Researcher: The target is an OmpA family protein from Weeksellaceae: IKGMNSAKQYLVIGATDTRGSASYNKKLSQRRADAVVKYLVNKGVSTSMLVAEGRGKNDLKYPECDPATKCPEWKNEANRRVYFSEK

The starting minibinder is: GKIFEITVSDGTSFKSKSDYKKLFKKFKRAVDGDDDEDDDEIDKEFEEFWKDFEEVVSDDEEISLEDFLALFAADLFFNGYNFTFNLNLN

Backbone model:
Amino acid sequence: IKGMNSAKQYLVIGATDTRGSASYNKKLSQRRADAVVKYLVNKGVSTSMLVAEGRGKNDLKYPECDPATKCPEWKNEANRRVYFSEK
Amino acid sequence: GKIFEITVSDGTSFKSKSDYKKLFKKFKRAVDGDDDEDDDEIDKEFEEFWKDFEEVVSDDEEISLEDFLALFAADLFFNGYNFTFNLNLN
Repeated sequence: IKGMNSAKQYLVIGATDTRGSASYNKKLSQRRADAVVKYLVNKGVSTSMLVAEGRGKNDLKYPECDPATKCPEWKNEANRRVYFSEK
Repeated sequence: GKIFEITVSDGTSFKSKSDYKKLFKKFKRAVDGDDDEDDDEIDKEFEEFWKDFEEVVSDDEEISLEDFLALFAADLFFNGYNFTFNLNLN
């Protein structure tokens, strides 16, 4: 695995904008992070290297965008993301 | 430690496999830097990616642009690419 260090764990973090309920967004973002982990495991990444974390609408890049109607769509789009972080 | 992030600025609706195929090919050419790559090989790569994508996304849930980009970013990360990518599809 070229871009990964087997001695470390990686967080796969899903985040949403503020549209919808907190529970819906938590579930959606967790599903997305889980899908990424499943994909990588199918490619041969060890399950011990990956932790999926859905943060729902609690990880806003632009926190002023609650509700989403306060912001131009490019900010809401930036809040909808998946990213990797080393533990 | 953030090492890879992808976001989308998108004013368009992606509703079909064909739309996602065009996006996939655009990214692959940009990432690989090989404009001479055989379209048949890229098409095969997309079909393999799409099959894997469908297996990890439930049939009962909407397939979204964010879902597509998340798995594509995972594929790039698996292959050793480490960069922040923002795509504007206006």

Modeller: None of these binders has been made or tested; their structures and binding effects are all predictions.

Researcher: The first step is T7S/V8L/S9P, at the end of binder strand 1 and in the following loop. The starting design has no reliable placement, so the old contacts are unknown. Might the variant be expected to bind more poorly?

Modeller: No, it should bind better, and it becomes the parent, the design that further replacements build on. S7 rests against target E77. L8 packs against target R32, R80 and R81, and the backbones of L8 and P9 hydrogen-bond to R80. Leucine's longer reach and proline's rigidity may settle the loop, though their contributions can't be separated.

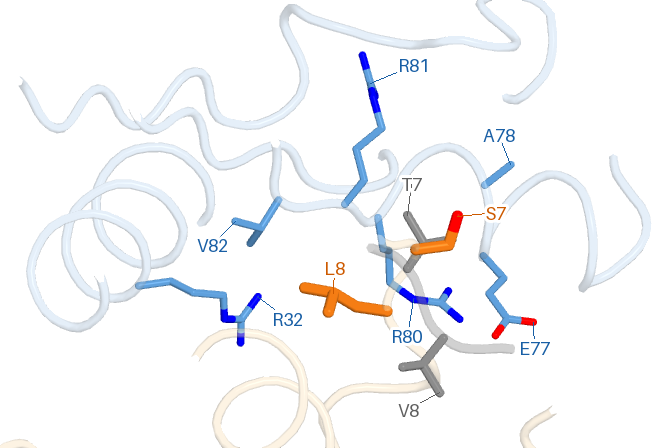
V8L and T7S near target R32, E77, R80 and R81, with old side chains gray, new ones orange and target residues blue. Each close-up shows one of several predicted models, with close polar atoms joined by dashes; the discussion ignores those that don't recur across predictions.

Researcher: Binder L8 has those loop contacts, E55 in helix 2 makes a backbone hydrogen bond with target K38, and L71 in helix 3 touches target A35, V36 and Y39. How is binding affected by L8T/E55D/L71Y?

Modeller: Very negatively, in the prediction, so the parent stays. The variant has no dependable pose. Threonine may be too short for the loop site, or tyrosine too bulky against the target helix.

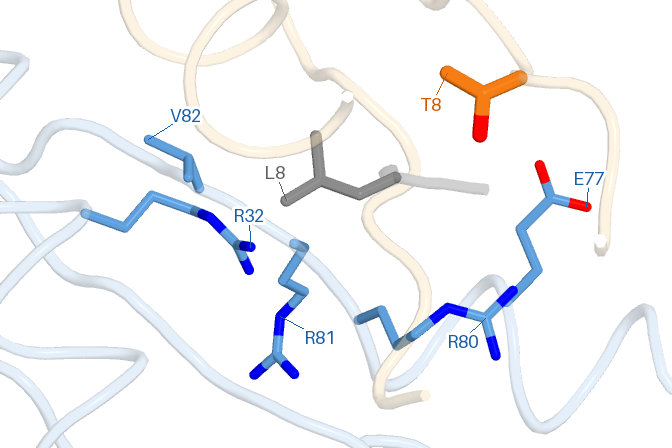
L8T beside target R32, R80 and R81.

Researcher: D75, in binder helix 3, lies against target Y39 and hydrogen-bonds to it. What happens to binding with D75N?

Modeller: Predicted binding decreases, and D75 is kept. The binder can no longer be placed with confidence. Asparagine is about the same size but neutral, which suggests that the charge, or the carboxylate's strength as a hydrogen-bond acceptor, matters here.

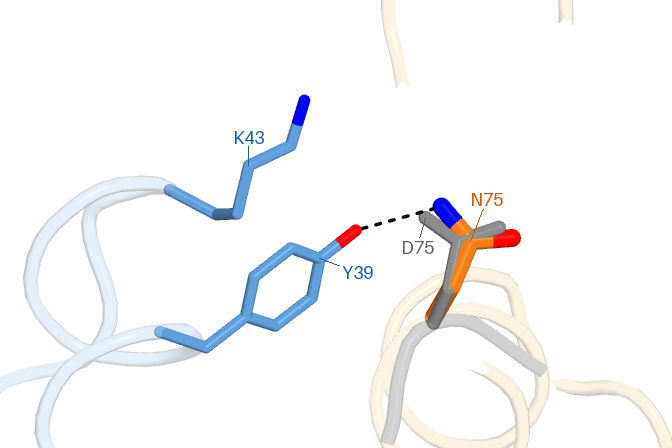
D75N with target Y39 and K43.

Researcher: Binder I6 and L8 pair backbones with target V82 and R80, respectively, while V56 in helix 2 contacts target A35, K38 and Y39. Does I6M/L8F/V56E impair binding?

Modeller: Yes, modelled binding is severely impaired, and the parent stands. No clear pose emerges. Putting a charge into valine's largely nonpolar contact is a plausible cause, but V56E isn't isolated.

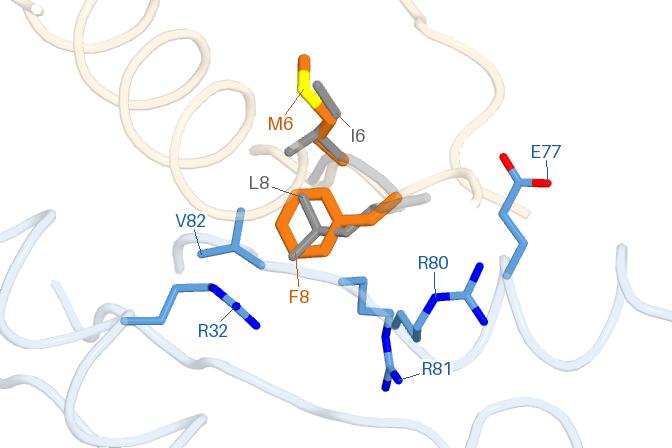
L8F and I6M near target R80, R81 and V82.

Researcher: In binder helix 3, E66 forms salt bridges with target R32 and R80, both also touched by L8, and A73 grazes target F84. Claim: L8F/E66Q/A73F and the parent bind about equally. True or false?

Modeller: False; the variant is predicted to bind worse and is dropped. F8 keeps the backbone bonds but trades target R32 for V82. Q66 hydrogen-bonds to R32 but has neither salt bridge, F73 finds no lasting contact, and binder A74 leaves target Y39. Lost charge pairing and added bulk could both contribute.

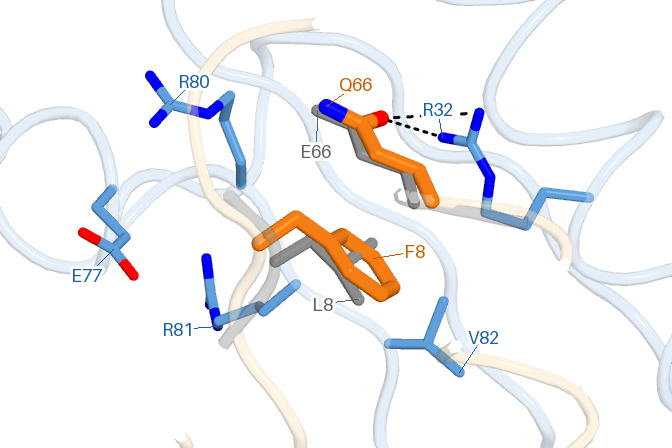
L8F and E66Q among target R32, R80, R81 and V82.

Researcher: F78, in binder helix 3, sits against target L40, K43 and V45. Might F78W be expected to bind more poorly?

Modeller: Yes, poorer binding is expected, so F78 stays. Tryptophan keeps K43 and V45 but misses L40. Binder I3 and A70 lose their packing with target F84 and R32, and binder K2 approaches the like-charged target R81. The larger ring probably fits less well and shifts the binder.

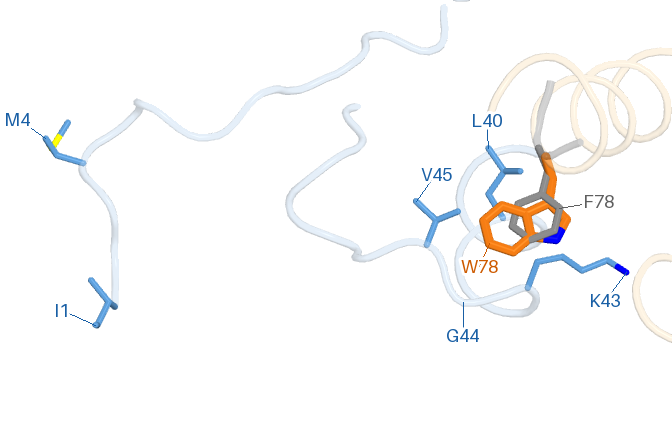
F78W beside target L40, K43 and V45.

Researcher: Binder G1 makes backbone hydrogen bonds with target S85 and E86, and I3 in strand 1 touches target Y10 and F84. L8 and E55 still meet the target's arginines and K38. How is binding affected by G1N/I3L/L8K/E55Q?

Modeller: Negatively, as computed, and the parent is retained. The pose is too uncertain to read contacts from. Those arginines may repel a lysine at position 8, although the other replacements could share the blame.

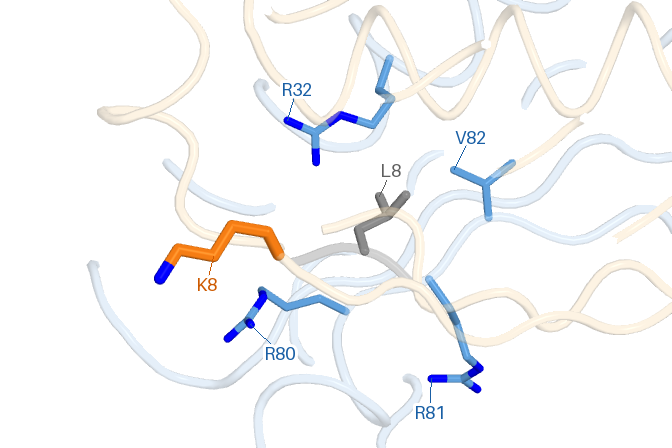
L8K near target R32, R80 and R81.

Researcher: F53, in binder helix 2, only brushes target Y39. Suppose F53A is introduced. What happens to binding?

Modeller: Predicted binding increases, making this the new parent. Alanine also just brushes Y39, so the contacts don't explain the gain.

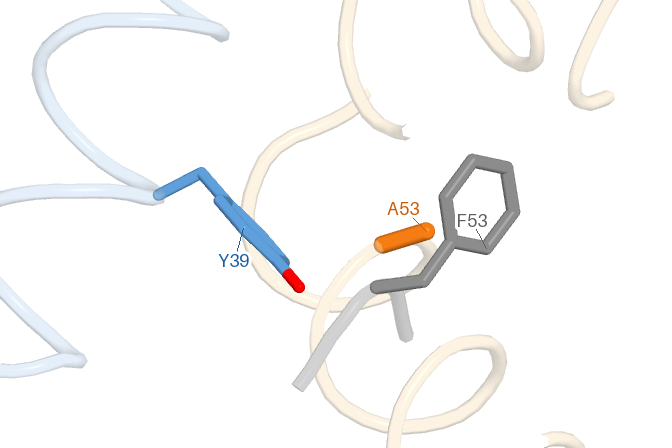
F53A beside target Y39.

Researcher: Binder F4, in strand 1, packs and pairs backbones with target F84. L8 now rests on target R80, and F77 in helix 3 on target Y10 and F84. Does F4L/L8F/F77R impair binding?

Modeller: Yes, it is predicted to, and none of it carries forward. L4 and F8 have no stable contacts, and R77 keeps only F84. Binder E5 loses its salt bridge with target R81, and I6 its backbone bond with target V82. A charge in the aromatic patch may loosen the strand, but no single cause is established.

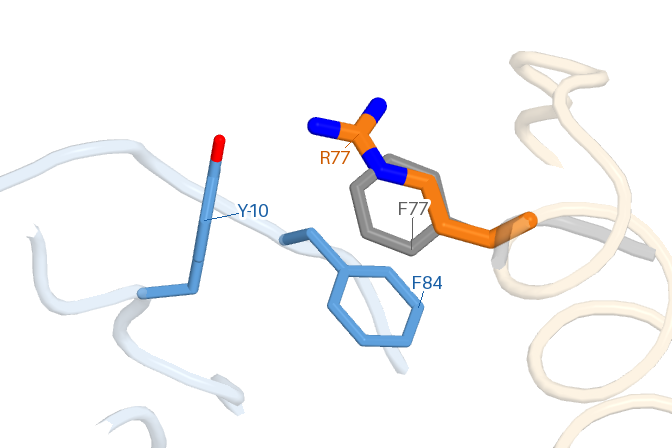
F77R with target Y10 and F84.

Researcher: D52 in binder helix 2 touches target Y39 and forms a salt bridge with target K43. A70 in helix 3 meets target R32 and V82. Claim: D52N/A70T binds about as well as the parent. True or false?

Modeller: False; it should bind better, and both replacements are kept. N52 holds Y39, while K43 now pairs with binder D75. T70 makes only light contacts. Target V36 passes from binder L71 to A74, and binder E61 and D67 lose salt bridges to target R31 and R32. Helix 3 may be better seated, though the contact changes are mixed.

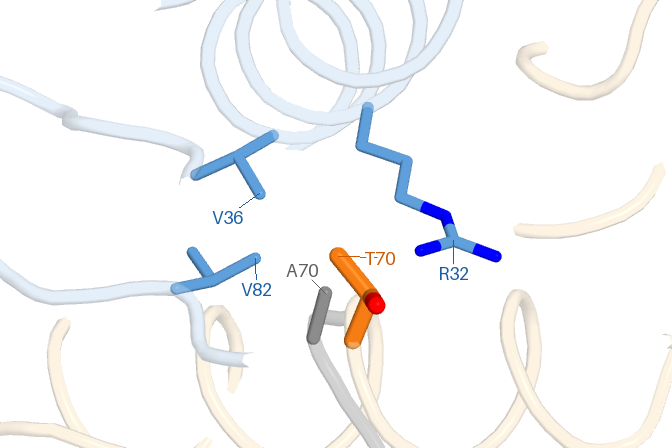
A70T near target R32, V36 and V82.

Researcher: S58, in a binder loop, has no regular partner, and A73 skims target F84. Might S58W/A73V be expected to bind more poorly?

Modeller: No; binding should be similar, so the parent is unchanged. W58 finds no partner either and V73 still skims F84, although binder T70 settles against target V82. Both replacements seem peripheral to the interface.

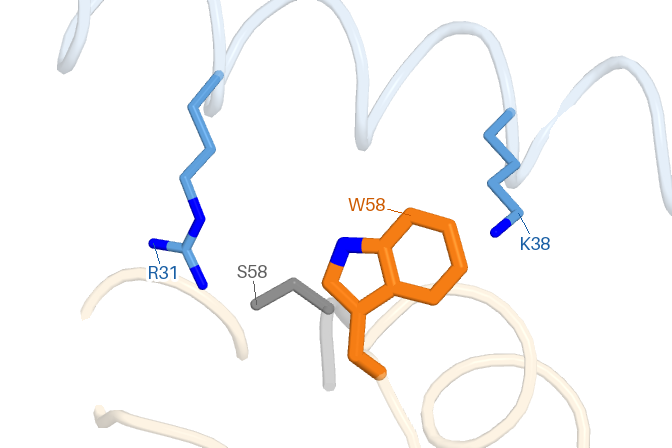
S58W with target R31 and K38.

Researcher: Binder K2, just before strand 1, lightly touches target F84 and S85, and F4 pairs with F84. Loop residue D10 lies near target E73, and D52N's helix neighbour E48 forms a salt bridge with target K43. How is binding affected by K2V/F4L/D10G/E48D?

Modeller: Very positively, by prediction, and this becomes the parent. V2 packs against target Y83, and G10, just reaching target R80, removes the acid beside E73. L4 and D48 preserve the old contacts. Binder I3, N52 and T70 gain packing with target S85, K43 and R32, respectively. New hydrophobic contact and less repulsion are likely reasons, though neither is isolated.

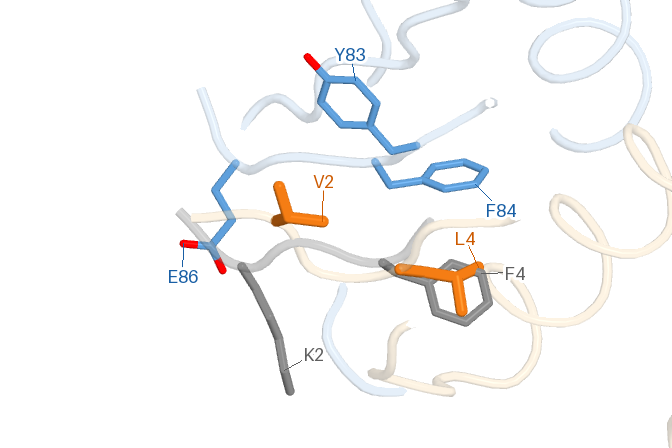
F4L and K2V beside target Y83, F84 and E86.

Researcher: Binder I3 contacts target Y10 and F84 through E86, and F77 covers target M4, Y10, L40 and F84. E55 bonds to target K38, and loop residue N86 grazes target E77. What happens to binding with I3N/E55G/F77H/N86D?

Modeller: Computed binding falls sharply, and the variant is discarded. N3 hardly reaches F84, H77 keeps only F84, G55 disengages, and D86 puts an acid near target E77. Binder G1 and L4 lose contacts too, despite some gains along the helices. Polar side chains probably serve the hydrophobic patch poorly.

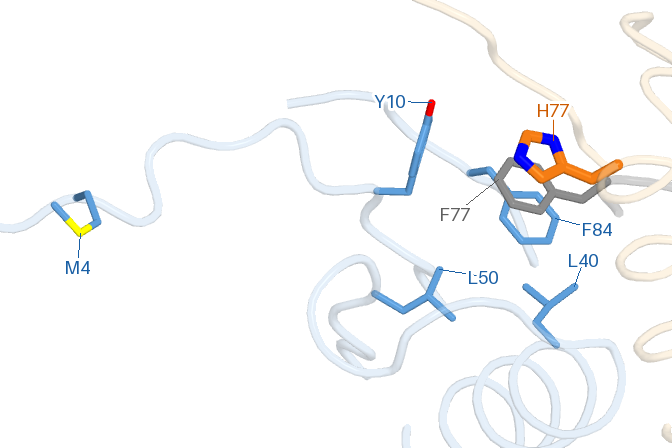
F77H among target M4, Y10, L40 and F84.

Researcher: Binder L4 pairs with target F84, F49 in helix 2 leans on target Y39, and E66 now scarcely meets target R32. Does L4F/F49L/E66P impair binding?

Modeller: Yes, weaker binding is predicted, so the parent remains. The replaced positions keep their contacts, but binder I3, N52 and L71 lose packing with target S85, K43 and Y39. Proline, which lacks a backbone NH, might disturb helix 3, though that is conjecture.

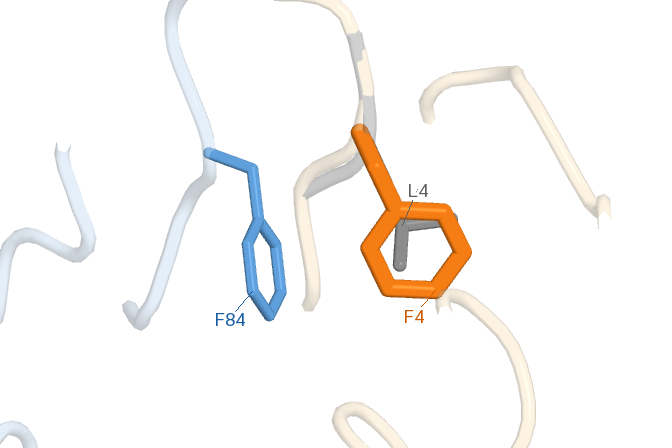
L4F beside target F84.

Researcher: Binder I3 and I6 pair backbones with target F84 and V82. Claim: I3L/I6V and the parent bind about equally. True or false?

Modeller: True, as modelled, and the parent is kept. L3 and V6 reproduce the old contacts, though binder G1 loses its bond to target S85. Similar aliphatic side chains appear to leave the strand pairing intact.

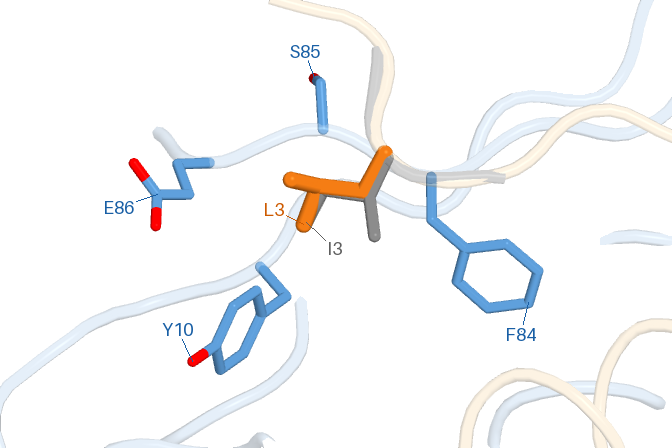
I3L with target Y10, F84, S85 and E86.

Researcher: Binder F77 still covers target M4, Y10, L40 and F84. Might F77Q be expected to bind more poorly?

Modeller: Yes, poorer binding is expected, and F77 stays. Glutamine keeps M4 and F84 but loses Y10 and L40. Binder N52 and D75 lose their interactions with target K43, and I3 its packing with target S85. This lone replacement suggests the patch needs a large nonpolar group, consistent with the arginine and histidine variants.

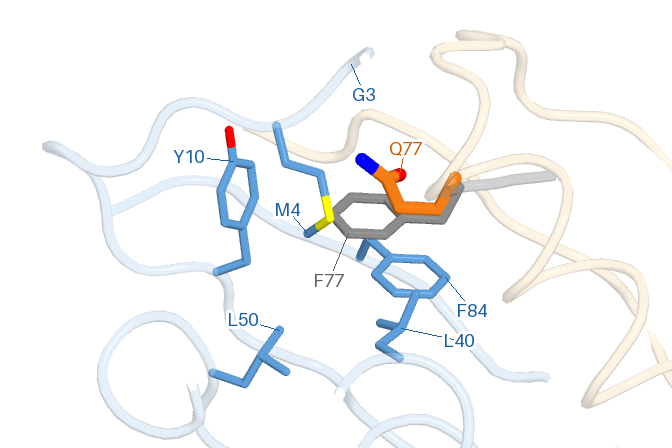
F77Q among target M4, Y10, L40 and F84.

Researcher: Binder P9 brushes target R80. F49, V56 and helix 3's A74 all touch target Y39, with V56 also on target A35 and K38, and A74 on target V36 and L40. How is binding affected by P9V/F49S/V56A/A74G?

Modeller: Predicted binding suffers greatly, so the parent stands. No trustworthy pose remains. Smaller side chains probably strip the packing around Y39, and glycine may also destabilize the helix.

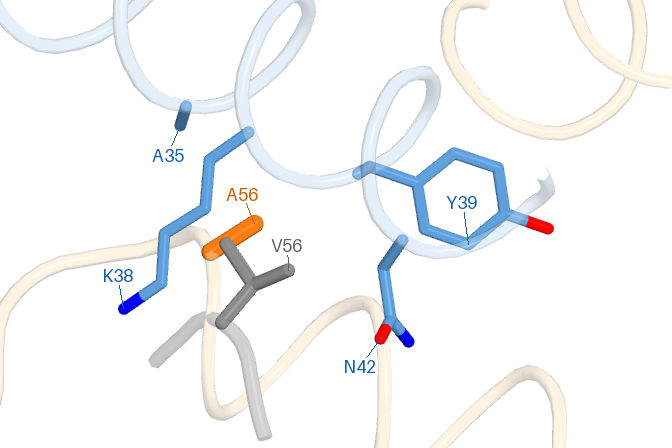
V56A near target A35, K38 and Y39.

Researcher: Which design comes out best overall?

Modeller: The one carrying K2V/F4L/T7S/V8L/S9P/D10G/E48D/D52N/F53A/A70T. It has a confidently modelled interface and is predicted to bind far better than the start: GVILEISLPGGTSFKSKSDYKKLFKKFKRAVDGDDDEDDDEIDKEFEDFWKNAEEVVSDDEEISLEDFLTLFAADLFFNGYNFTFNLNLN

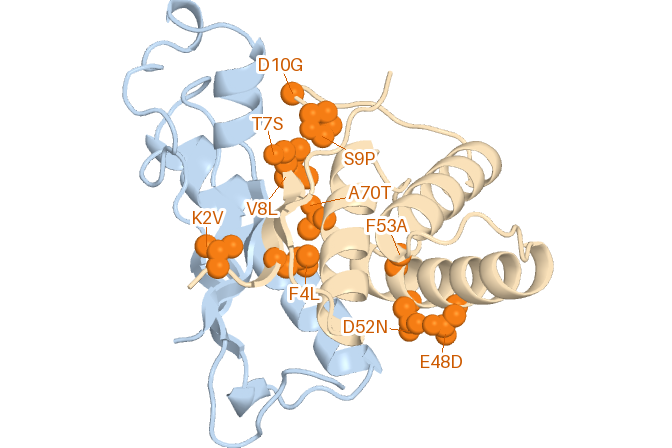
The final complex, with the target pale blue, the binder pale orange and side chains that differ from the start as orange spheres.

Researcher: What does this target want from a binder?

Modeller: The predictions favor a binder strand and loop that pair backbones with target R80 through E86. Aliphatic side chains suit binder positions 2, 3, 4 and 6, with some latitude at 3 and 6. An acid at 5 meets target K61 and R81, and leucine at 8 lies among the target's arginines.

They also favor nonpolar packing around target Y39 and L40 from binder F49, V56, L71 and A74, with phenylalanine at 77 and 78. Binder D75 engages target Y39 and K43, while D48 and D67 pair with target K43 and R31. Single replacements give the clearest support to binder D75, F77, F78 and A53.

They disfavor neutralizing position 75, making 77 polar or enlarging 78. Less certainly, since the evidence comes from combined replacements, they argue against replacing L8, making position 3 polar, charging or shrinking V56, putting proline or glycine in helix 3, and placing acids near target E73 or E77.